Side-chain replacements in a minibinder for a VRR-NUC domain-containing protein

The target is a VRR-NUC domain-containing protein, with this sequence: MSQTRNTPAKGPSAATSRILGQSAAHLPAMTERNLQSAVIKLAKFHGYEVTYHTHDSRRSQPGFPDLVLASTRRGRLLFRELKTDKGRMTADQRQVLDVLAAVGADAGVWRPADLVSGRIQAELSGDF

The starting design is a helical minibinder of 79 residues: MKTFKEIWEEARRFMEENVDELTPKEREEYAAAKAMVERLYEAAKRRNGGKVPKLVQEILASGIYMINRTFREIILARR

Co-folded model of the target and the binder:
């Protein structure tokens, strides 16, 4: 019985699971820069031929989103603010996104959790 | 330090003068991206009785700037 190899029905011990859970809880969240790089690559793969990111937000409208993505083939223009999982929206950022939405733009916020879950990919592809 | 109006105009003028350096496909992409922002501008105009609120104007101008800057960088990378 105990020698039937490491059966998949039984995971790590309770102590081991706590240690692994604690270690996972302490893993640093993806930075905004890492998220930006990943999203730009993903957008190009999905046929967004125009990808922009803000170089110096001090010279643009306060709260303007970090990314603007365009695909002529899909007929889509996306405005996206990037945040870490814990990052907070400033009042200016919320206002700009709300104004963009009010005029019919596709505006939103992306976080690393949205990359991991596949929501960013779904939004880029239009599958929702 | 240049103002936003100055960098906006520089990028716009550069593209007016140099758009022929883009490939035909890139020119289509450039025109289409600008047209998408322009459609948002016209939608805002219709929603506001023929006037576009200043905040909306500034937001959409930033979008045009980012488009112009991106395609300028494509051209400059080839020189």
């Amino acid at each position: 019985m105990s020698q039937t190899r490491n059966t998949p029905a039984k995971g790590p011990s309770a102590a081991t699971s706590r240690i692994l859970g604690q270690s996972a809880a302490h893993l640093p969240a993806m930075t905004e820069r890492n998220l930006q790089s990943a999203v730009i690559k993903l957008a190009k793969f999905h046929g967004y031929e125009v990808t922009y990111h803000t170089h110096d937000s001090r010279r643009s409208q306060p709260g303007f989103p970090d990314l603007v993505l365009a695909s002529t083939r899909r007929g889509r223009l996306l405005f996206r603010e990037l945040k870490t999982d814990k990052g907070r929206m400033t009042a200016d950022q919320r206002q700009v996104l709300d104004v963009l939405a009010a005029v019919g733009a596709d505006a939103g916020v992306w976080r690393p959790a949205d990359l991991v879950s596949g929501r960013i990919q779904a939004e880029l592809s239009g599958d929702f | 330090m240049k103002t936003f109006k100055e960098i906006w105009e520089e990028a716009r003028r550069f593209m007016e003068e140099n758009v022929d350096e883009l490939t035909p496909k890139e020119r289509e992409e450039y025109a289409a991206a600008k047209a998408m922002v322009e459609r948002l501008y016209e939608a805002a105009k219709r929603r506001n009785g023929g006037k576009v609120p200043k905040l909306v104007q500034e937001i959409l101008a930033s979008g045009i700037y980012m488009i112009n800057r991106t395609f300028r960088e494509i051209i400059l990378a080839r020189r």

The site centres on target strands carrying Y52, V68, L77 and F79, together with a loop carrying S60, Q61 and F64 and a helix carrying V99, L100 and V103. All structures and binding effects here are computed, not measured, and could be mistaken. Each mutant is compared with the reference, the best design so far, beginning with the starting sequence.

Problem: Binder M36, in helix 2, rests against target T72, G75, R76 and L77. If the budget covers only mutants that improve binding, does M to Q at position 36 qualify?

Solution: It doesn't; predicted binding drops sharply, and M36 stays. No reliable bound structure emerges. Glutamine has a similar length, but its polar amide probably suits target L77 less well than the greasy methionine does.

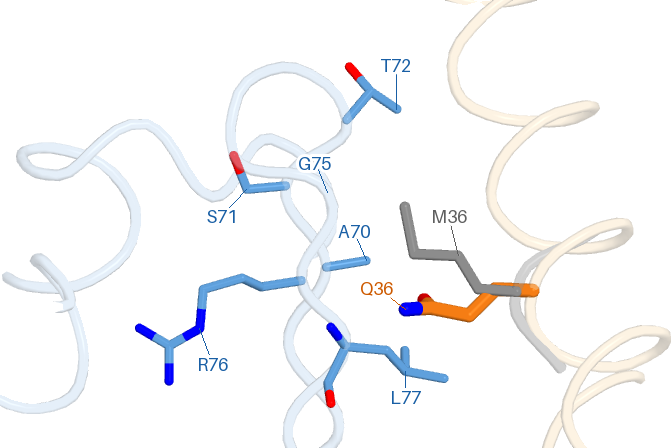
M to Q at position 36, overlaid on the reference pose near target T72, R76 and L77, with the old side chain gray, the new one orange and target residues blue. The close-ups each come from a single predicted structure, whose polar contacts are dashed; the description keeps to bonds found in a majority of the models.

Problem: In binder helix 3, L60 grazes target L100, while M66 meets target Y52, H53, F64 and V68. Could L to M at position 60 with M to W at position 66 give a tighter hold?

Solution: No, the predicted hold is far looser, and neither is kept. The mutant cannot be placed with confidence. Tryptophan may be too bulky here, though the pair leaves the cause open.

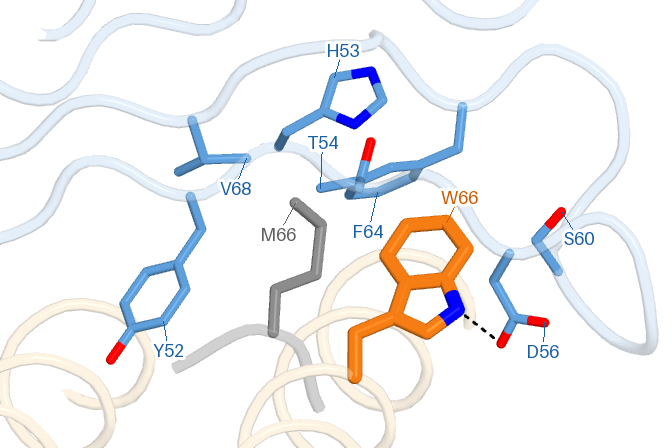
M to W at position 66, beside target Y52, H53, F64 and V68.

Problem: Binder R47, in helix 2, lies against target A102 and V103 and hydrogen-bonds to the A102 backbone. Does R to P at position 47 impair binding?

Solution: Yes, predicted binding is severely impaired, so R47 stays. The bound arrangement is uncertain, but proline cannot donate that hydrogen bond and tends to break helices. Either could explain the loss.

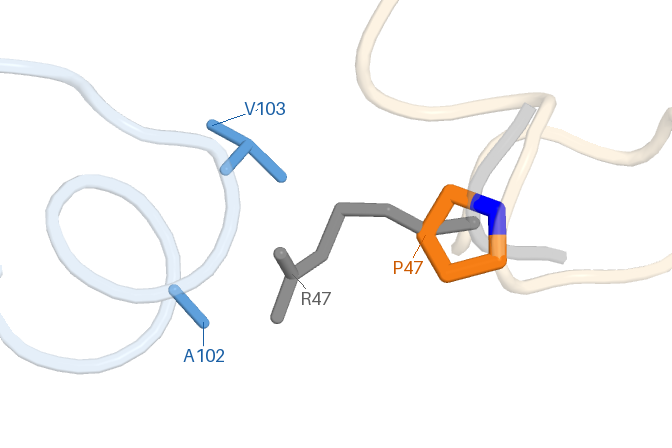
R to P at position 47, overlaid on the reference pose near target A102 and V103.

Problem: Binder L40, in helix 2, sits against target F79 and A105. Does the mutant with L to F at position 40 hold on more tightly?

Solution: Seemingly not; its modelled grip loosens greatly, and L40 stays. There is no dependable complex to inspect. Both residues are hydrophobic, so the larger, rigid ring is probably a poor match in shape.

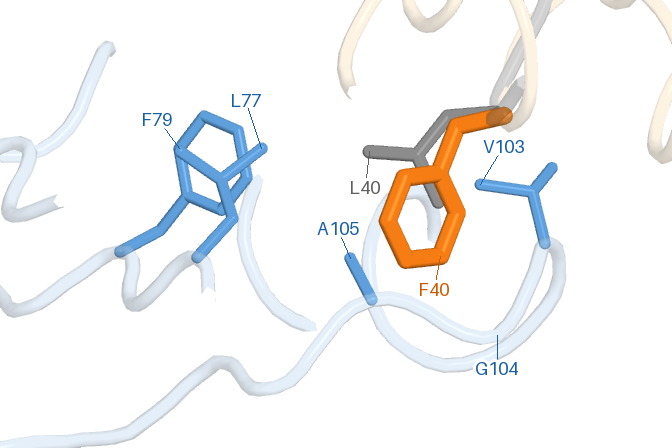
L to F at position 40, overlaid on the reference pose near target L77, F79 and A105.

Problem: Binder A33, in helix 2, only brushes target A70. With a budget for improvements alone, does A to M at position 33 qualify?

Solution: It doesn't; predicted binding goes down, and A33 stays. The mutant finds no convincing placement, perhaps because a long side chain lacks room where the helix passes the target strand.

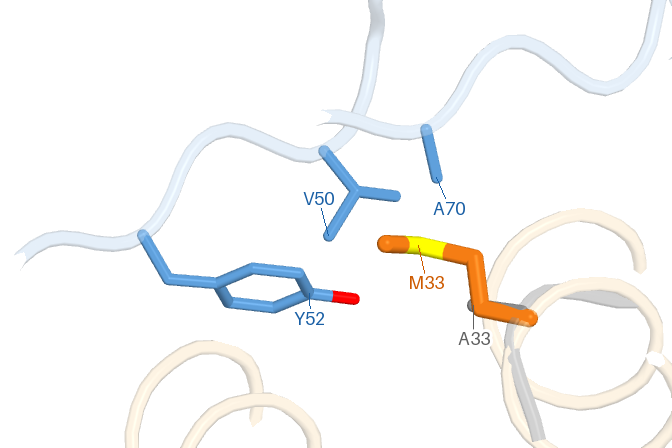
A to M at position 33, overlaid on the reference pose near target V50, Y52 and A70.

Problem: Binder I59, in helix 3, nestles among target Q61, F64, V96, V99 and L100. Could I to L at position 59 tighten the hold?

Solution: No, a much looser hold is predicted, and I59 stays. No trustworthy pose results. Leucine has the same size but branches farther from the backbone, which suggests that this pocket is selective about shape.

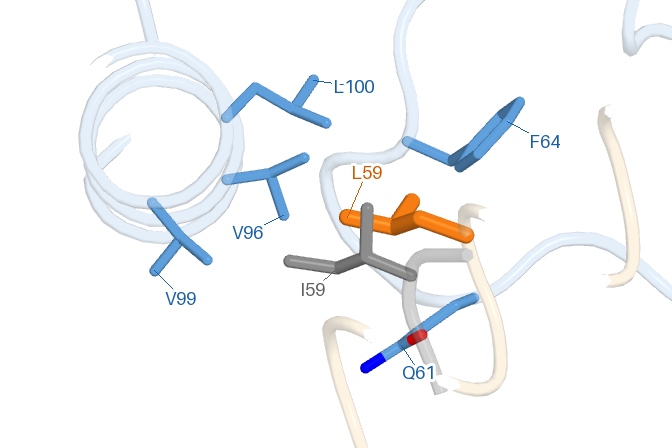
I to L at position 59, among target Q61, F64, V96, V99 and L100.

Problem: Binder T70, in helix 3, makes glancing contact with target T51 and Y52. Does T to L at position 70 impair binding?

Solution: Yes, computed binding is badly impaired, so T70 stays. Without a reliable structure the cause is unclear, though the larger leucine may crowd the target strand.

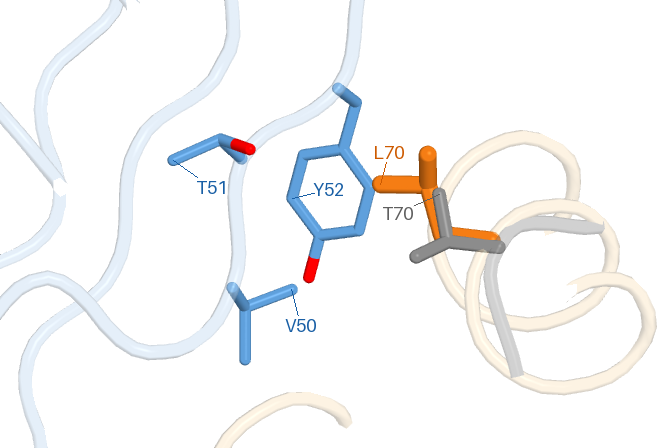
T to L at position 70, overlaid on the reference pose near target V50, T51 and Y52.

Problem: Binder Q57, in helix 3, has no lasting target contact, while I59 fills the pocket by target F64. Does Q to D at position 57 with I to L at position 59 make the binder hold on more tightly?

Solution: Seemingly not; its predicted grip is far weaker, and both are dropped. Placement is again uncertain. Leucine alone already costs a great deal, and the aspartate evidently does not rescue it.

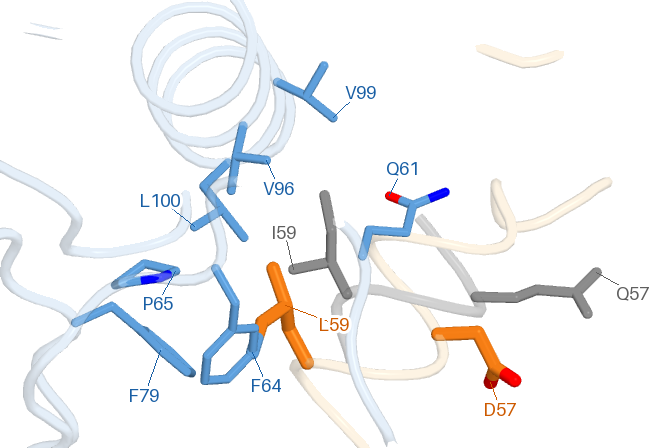
I to L at position 59 and Q to D at position 57, with target Q61, F64, V99 and L100.

Problem: Binder F4, in helix 1, leans on target R59 and S60. If only gains are worth paying for, does F to R at position 4 qualify?

Solution: It qualifies; predicted binding rises greatly, and this becomes the reference. R4 keeps both contacts and hydrogen-bonds to the target S60 backbone, while binder M36 loses touch with target T72. The gain may owe more to removing an aromatic ring from this polar edge than to the new bond.

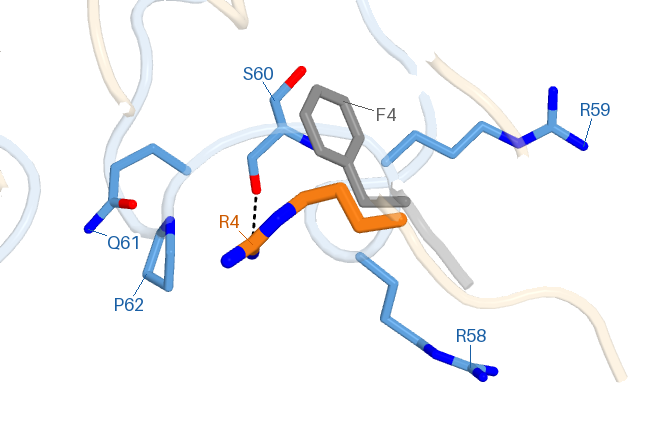
F to R at position 4, beside target R59, S60 and Q61.

Problem: Binder A43, in helix 2, just reaches target V103, and binder G63, in helix 3, skims target F64. Could A to R at position 43 with G to A at position 63 give a tighter hold?

Solution: Yes, the predicted hold is tighter, and both join the reference. R43 lies against target V103 and G104 and hydrogen-bonds to their backbones. A63 meets target F64 and F79. Arginine may cap the end of the target helix, while alanine may fill a small gap and steady its own helix. Their contributions cannot be separated.

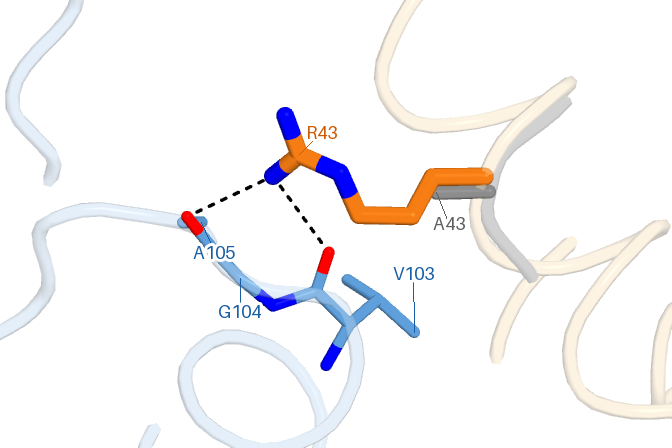
A to R at position 43, beside target V103, G104 and A105.

Problem: Binder L55, in helix 3, touches target Q61 and Q95. Does L to F at position 55 impair binding?

Solution: No; predicted binding is about the same, and the reference stands. The ring keeps those contacts and adds target V99, but binder R43 loses its hydrogen bond to target V103, and binder V56 loses contact with that residue. The changes may cancel.

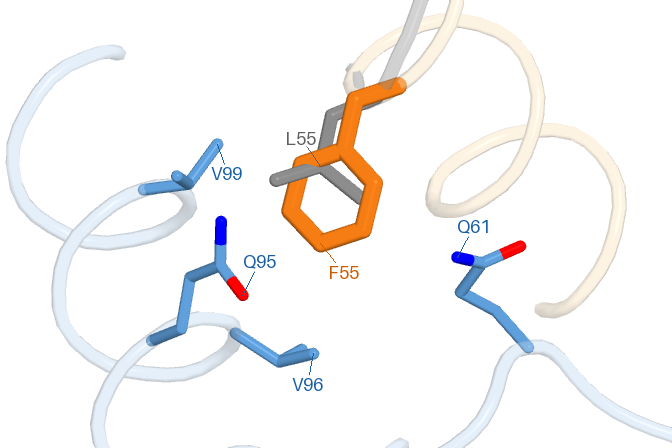
L to F at position 55, beside target Q61, Q95 and V99.

Problem: Binder R69, in helix 3, lightly brushes target H53 and T54. Does the mutant with R to Y at position 69 hold on more tightly?

Solution: Seemingly not; its modelled grip stays similar, so R69 remains. Tyrosine meets target Y52 and H55 and hydrogen-bonds to H55. Binder I59 and T70 gain contact with target Q61 and V50, respectively, while binder M66 loses target H53. These contacts do not explain the lack of benefit.

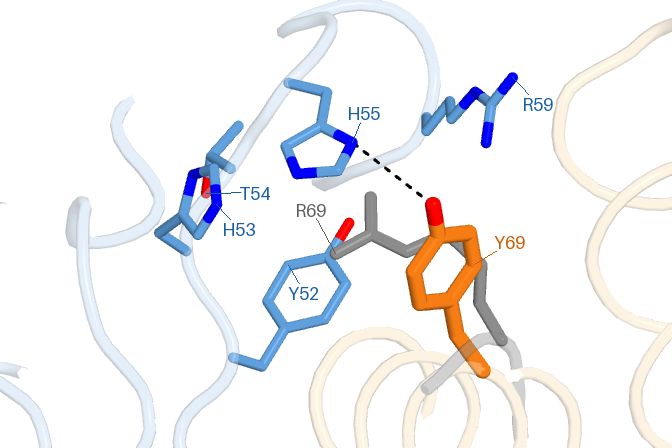
R to Y at position 69, beside target Y52, H53, T54 and H55.

Problem: In binder helix 3, L60 grazes target L100 and F71 rests on target V50. On an improvements-only budget, does L to F at position 60 with F to I at position 71 qualify?

Solution: It doesn't; predicted binding is flat, and neither is kept. F60 reaches target V103, while I71 has no persistent partner. Binder V37 gains target L77, but binder V56 and A63 lose target V103 and F79, respectively. Packing seems to be redistributed without net gain.

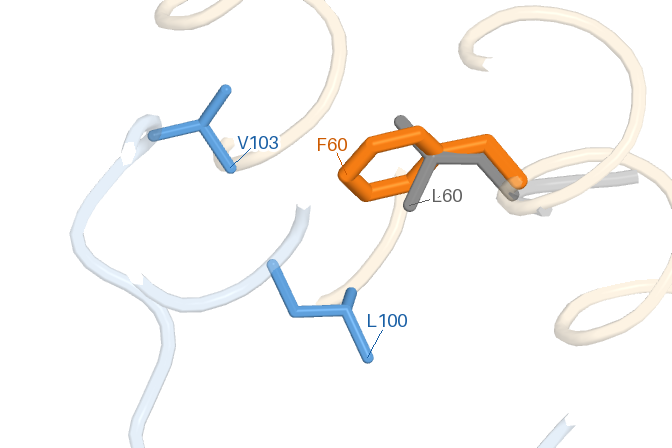
L to F at position 60, beside target L100 and V103.

Problem: Binder A63 tucks against target F64 and F79. Could A to I at position 63 tighten the hold?

Solution: No, the computed hold is far looser, and A63 stays. Isoleucine meets target V68 and F79 but leaves F64. Although binder L55 gains target V96, helix 1 suffers: R4 loses packing against target S60, and I7 and W8 lose their links to target R59. The branched side chain probably wedges the binder out of position.

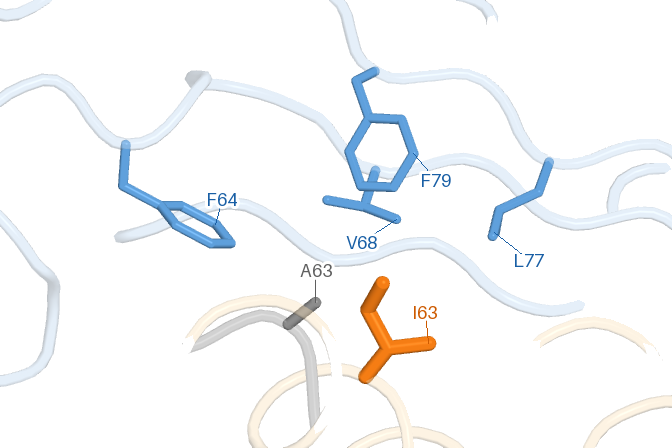
A to I at position 63, among target F64, V68, L77 and F79.

Problem: Binder R4 touches target R59 and S60 and hydrogen-bonds to the S60 backbone. Does R to L at position 4 impair binding?

Solution: No; predicted binding is left intact, though with no gain R4 stays. Leucine keeps only the R59 contact, and binder R43 loses its bond to target V103. The charge and hydrogen bond at position 4 appear dispensable, which points to phenylalanine being a poor fit there.

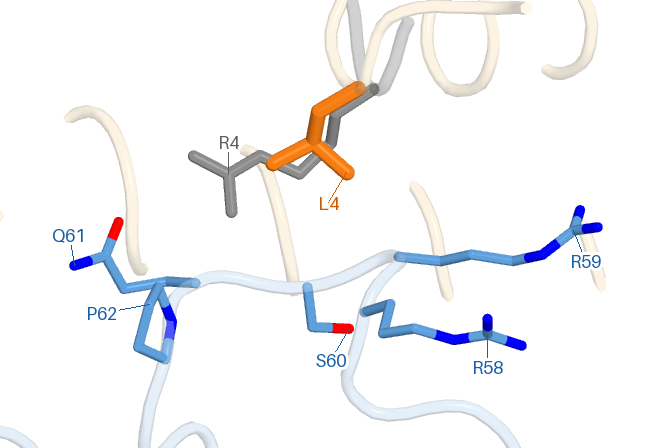
R to L at position 4, beside target R59, S60 and Q61.

Problem: Binder M66 spreads across target Y52, H53, F64 and V68. Does the mutant with M to A at position 66 hold on more tightly?

Solution: Seemingly yes; predicted binding improves, making this the reference. Alanine retains only Y52 and V68, but binder R69 and T70 now settle on target Y52 and V50, respectively. Binder R4 loses its hydrogen bond, and binder V56 leaves target V103. A smaller side chain may let this end of helix 3 sit closer to the strands.

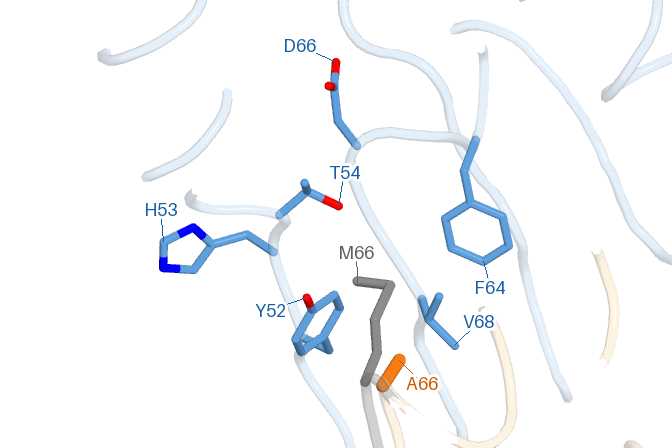
M to A at position 66, beside target Y52, H53, F64 and V68.

Problem: Binder A32, in helix 2, touches target T72, and binder A66 touches target Y52 and V68. If only better binders make the budget, does A to I at position 32 with A to F at position 66 qualify?

Solution: It doesn't; predicted binding falls steeply, and both alanines stay. I32 still meets T72, and F66 adds target S60 and F64. Binder R4 regains its hydrogen bond, M36 regains target T72, and V56 shifts from target V99 to V103. The added contacts do not explain the drop. Bulk at position 66 may prop the helix away, but position 32 could also contribute.

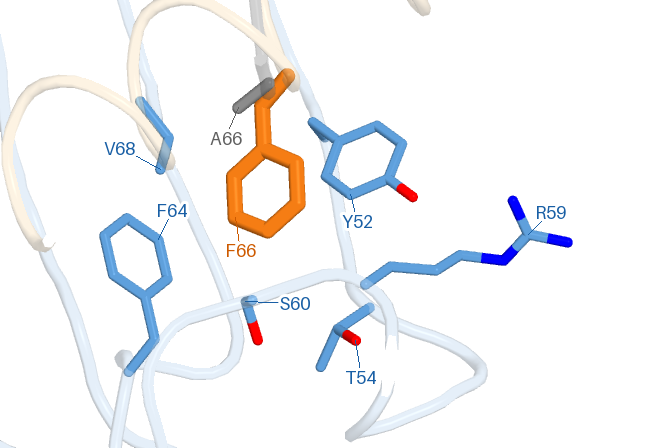
A to F at position 66, beside target Y52, S60, F64 and V68.

Problem: Binder R4 lies along target R59 and S60, and binder A63 against target F64 and F79. Could R to K at position 4 with A to F at position 63 give a tighter hold?

Solution: No, a far looser hold is predicted, and neither is kept. K4 hardly reaches R59, while F63 meets target V68, L77 and F79 but not F64. Binder E58 and A66 lose target Q61 and V68, respectively, although binder E29 escapes the like charge of target E49. Crowding at position 63 is plausible, as with isoleucine, but lysine's share is unknown.

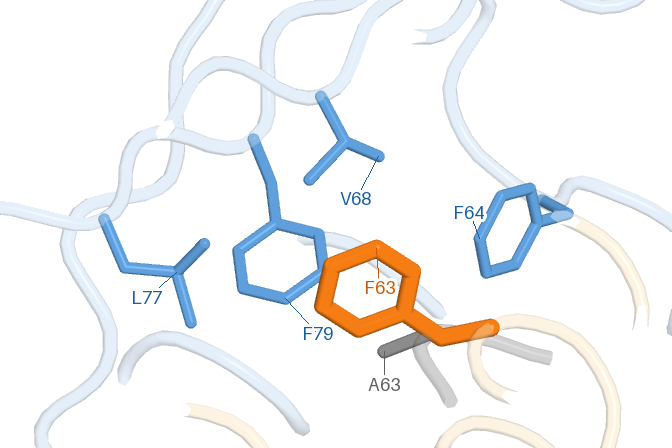
A to F at position 63, among target F64, V68, L77 and F79.

The best design overall combines F to R at position 4, A to R at position 43, G to A at position 63 and M to A at position 66. It is predicted to bind far better than the start.

Its sequence is: MKTRKEIWEEARRFMEENVDELTPKEREEYAAAKAMVERLYERAKRRNGGKVPKLVQEILASAIYAINRTFREIILARR

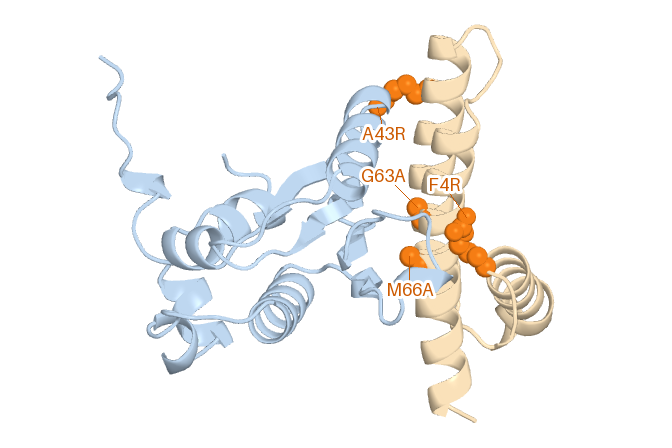
The final complex, with the target pale blue, the binder pale orange and side chains that differ from the start as orange spheres.

For this target, the predictions favor a closely fitted hydrophobic centre: binder M36 against target L77, L40 against target F79, and I59 between target F64 and the neighbouring helix. Even conservative replacements fare poorly at these positions. Where helix 3 crosses the target's aromatic residues, the favored design has alanine at positions 63 and 66. Binder A33 and T70 also do better than the larger residues tried.

At the edges, the favored design uses R43 and R47 to hydrogen-bond to the target backbone from A102 to G104, and position 4 accepts arginine or leucine. The predictions argue against phenylalanine at position 4, proline at position 47 and bulky side chains at positions 63 and 66. Fit appears to matter more here than added contacts.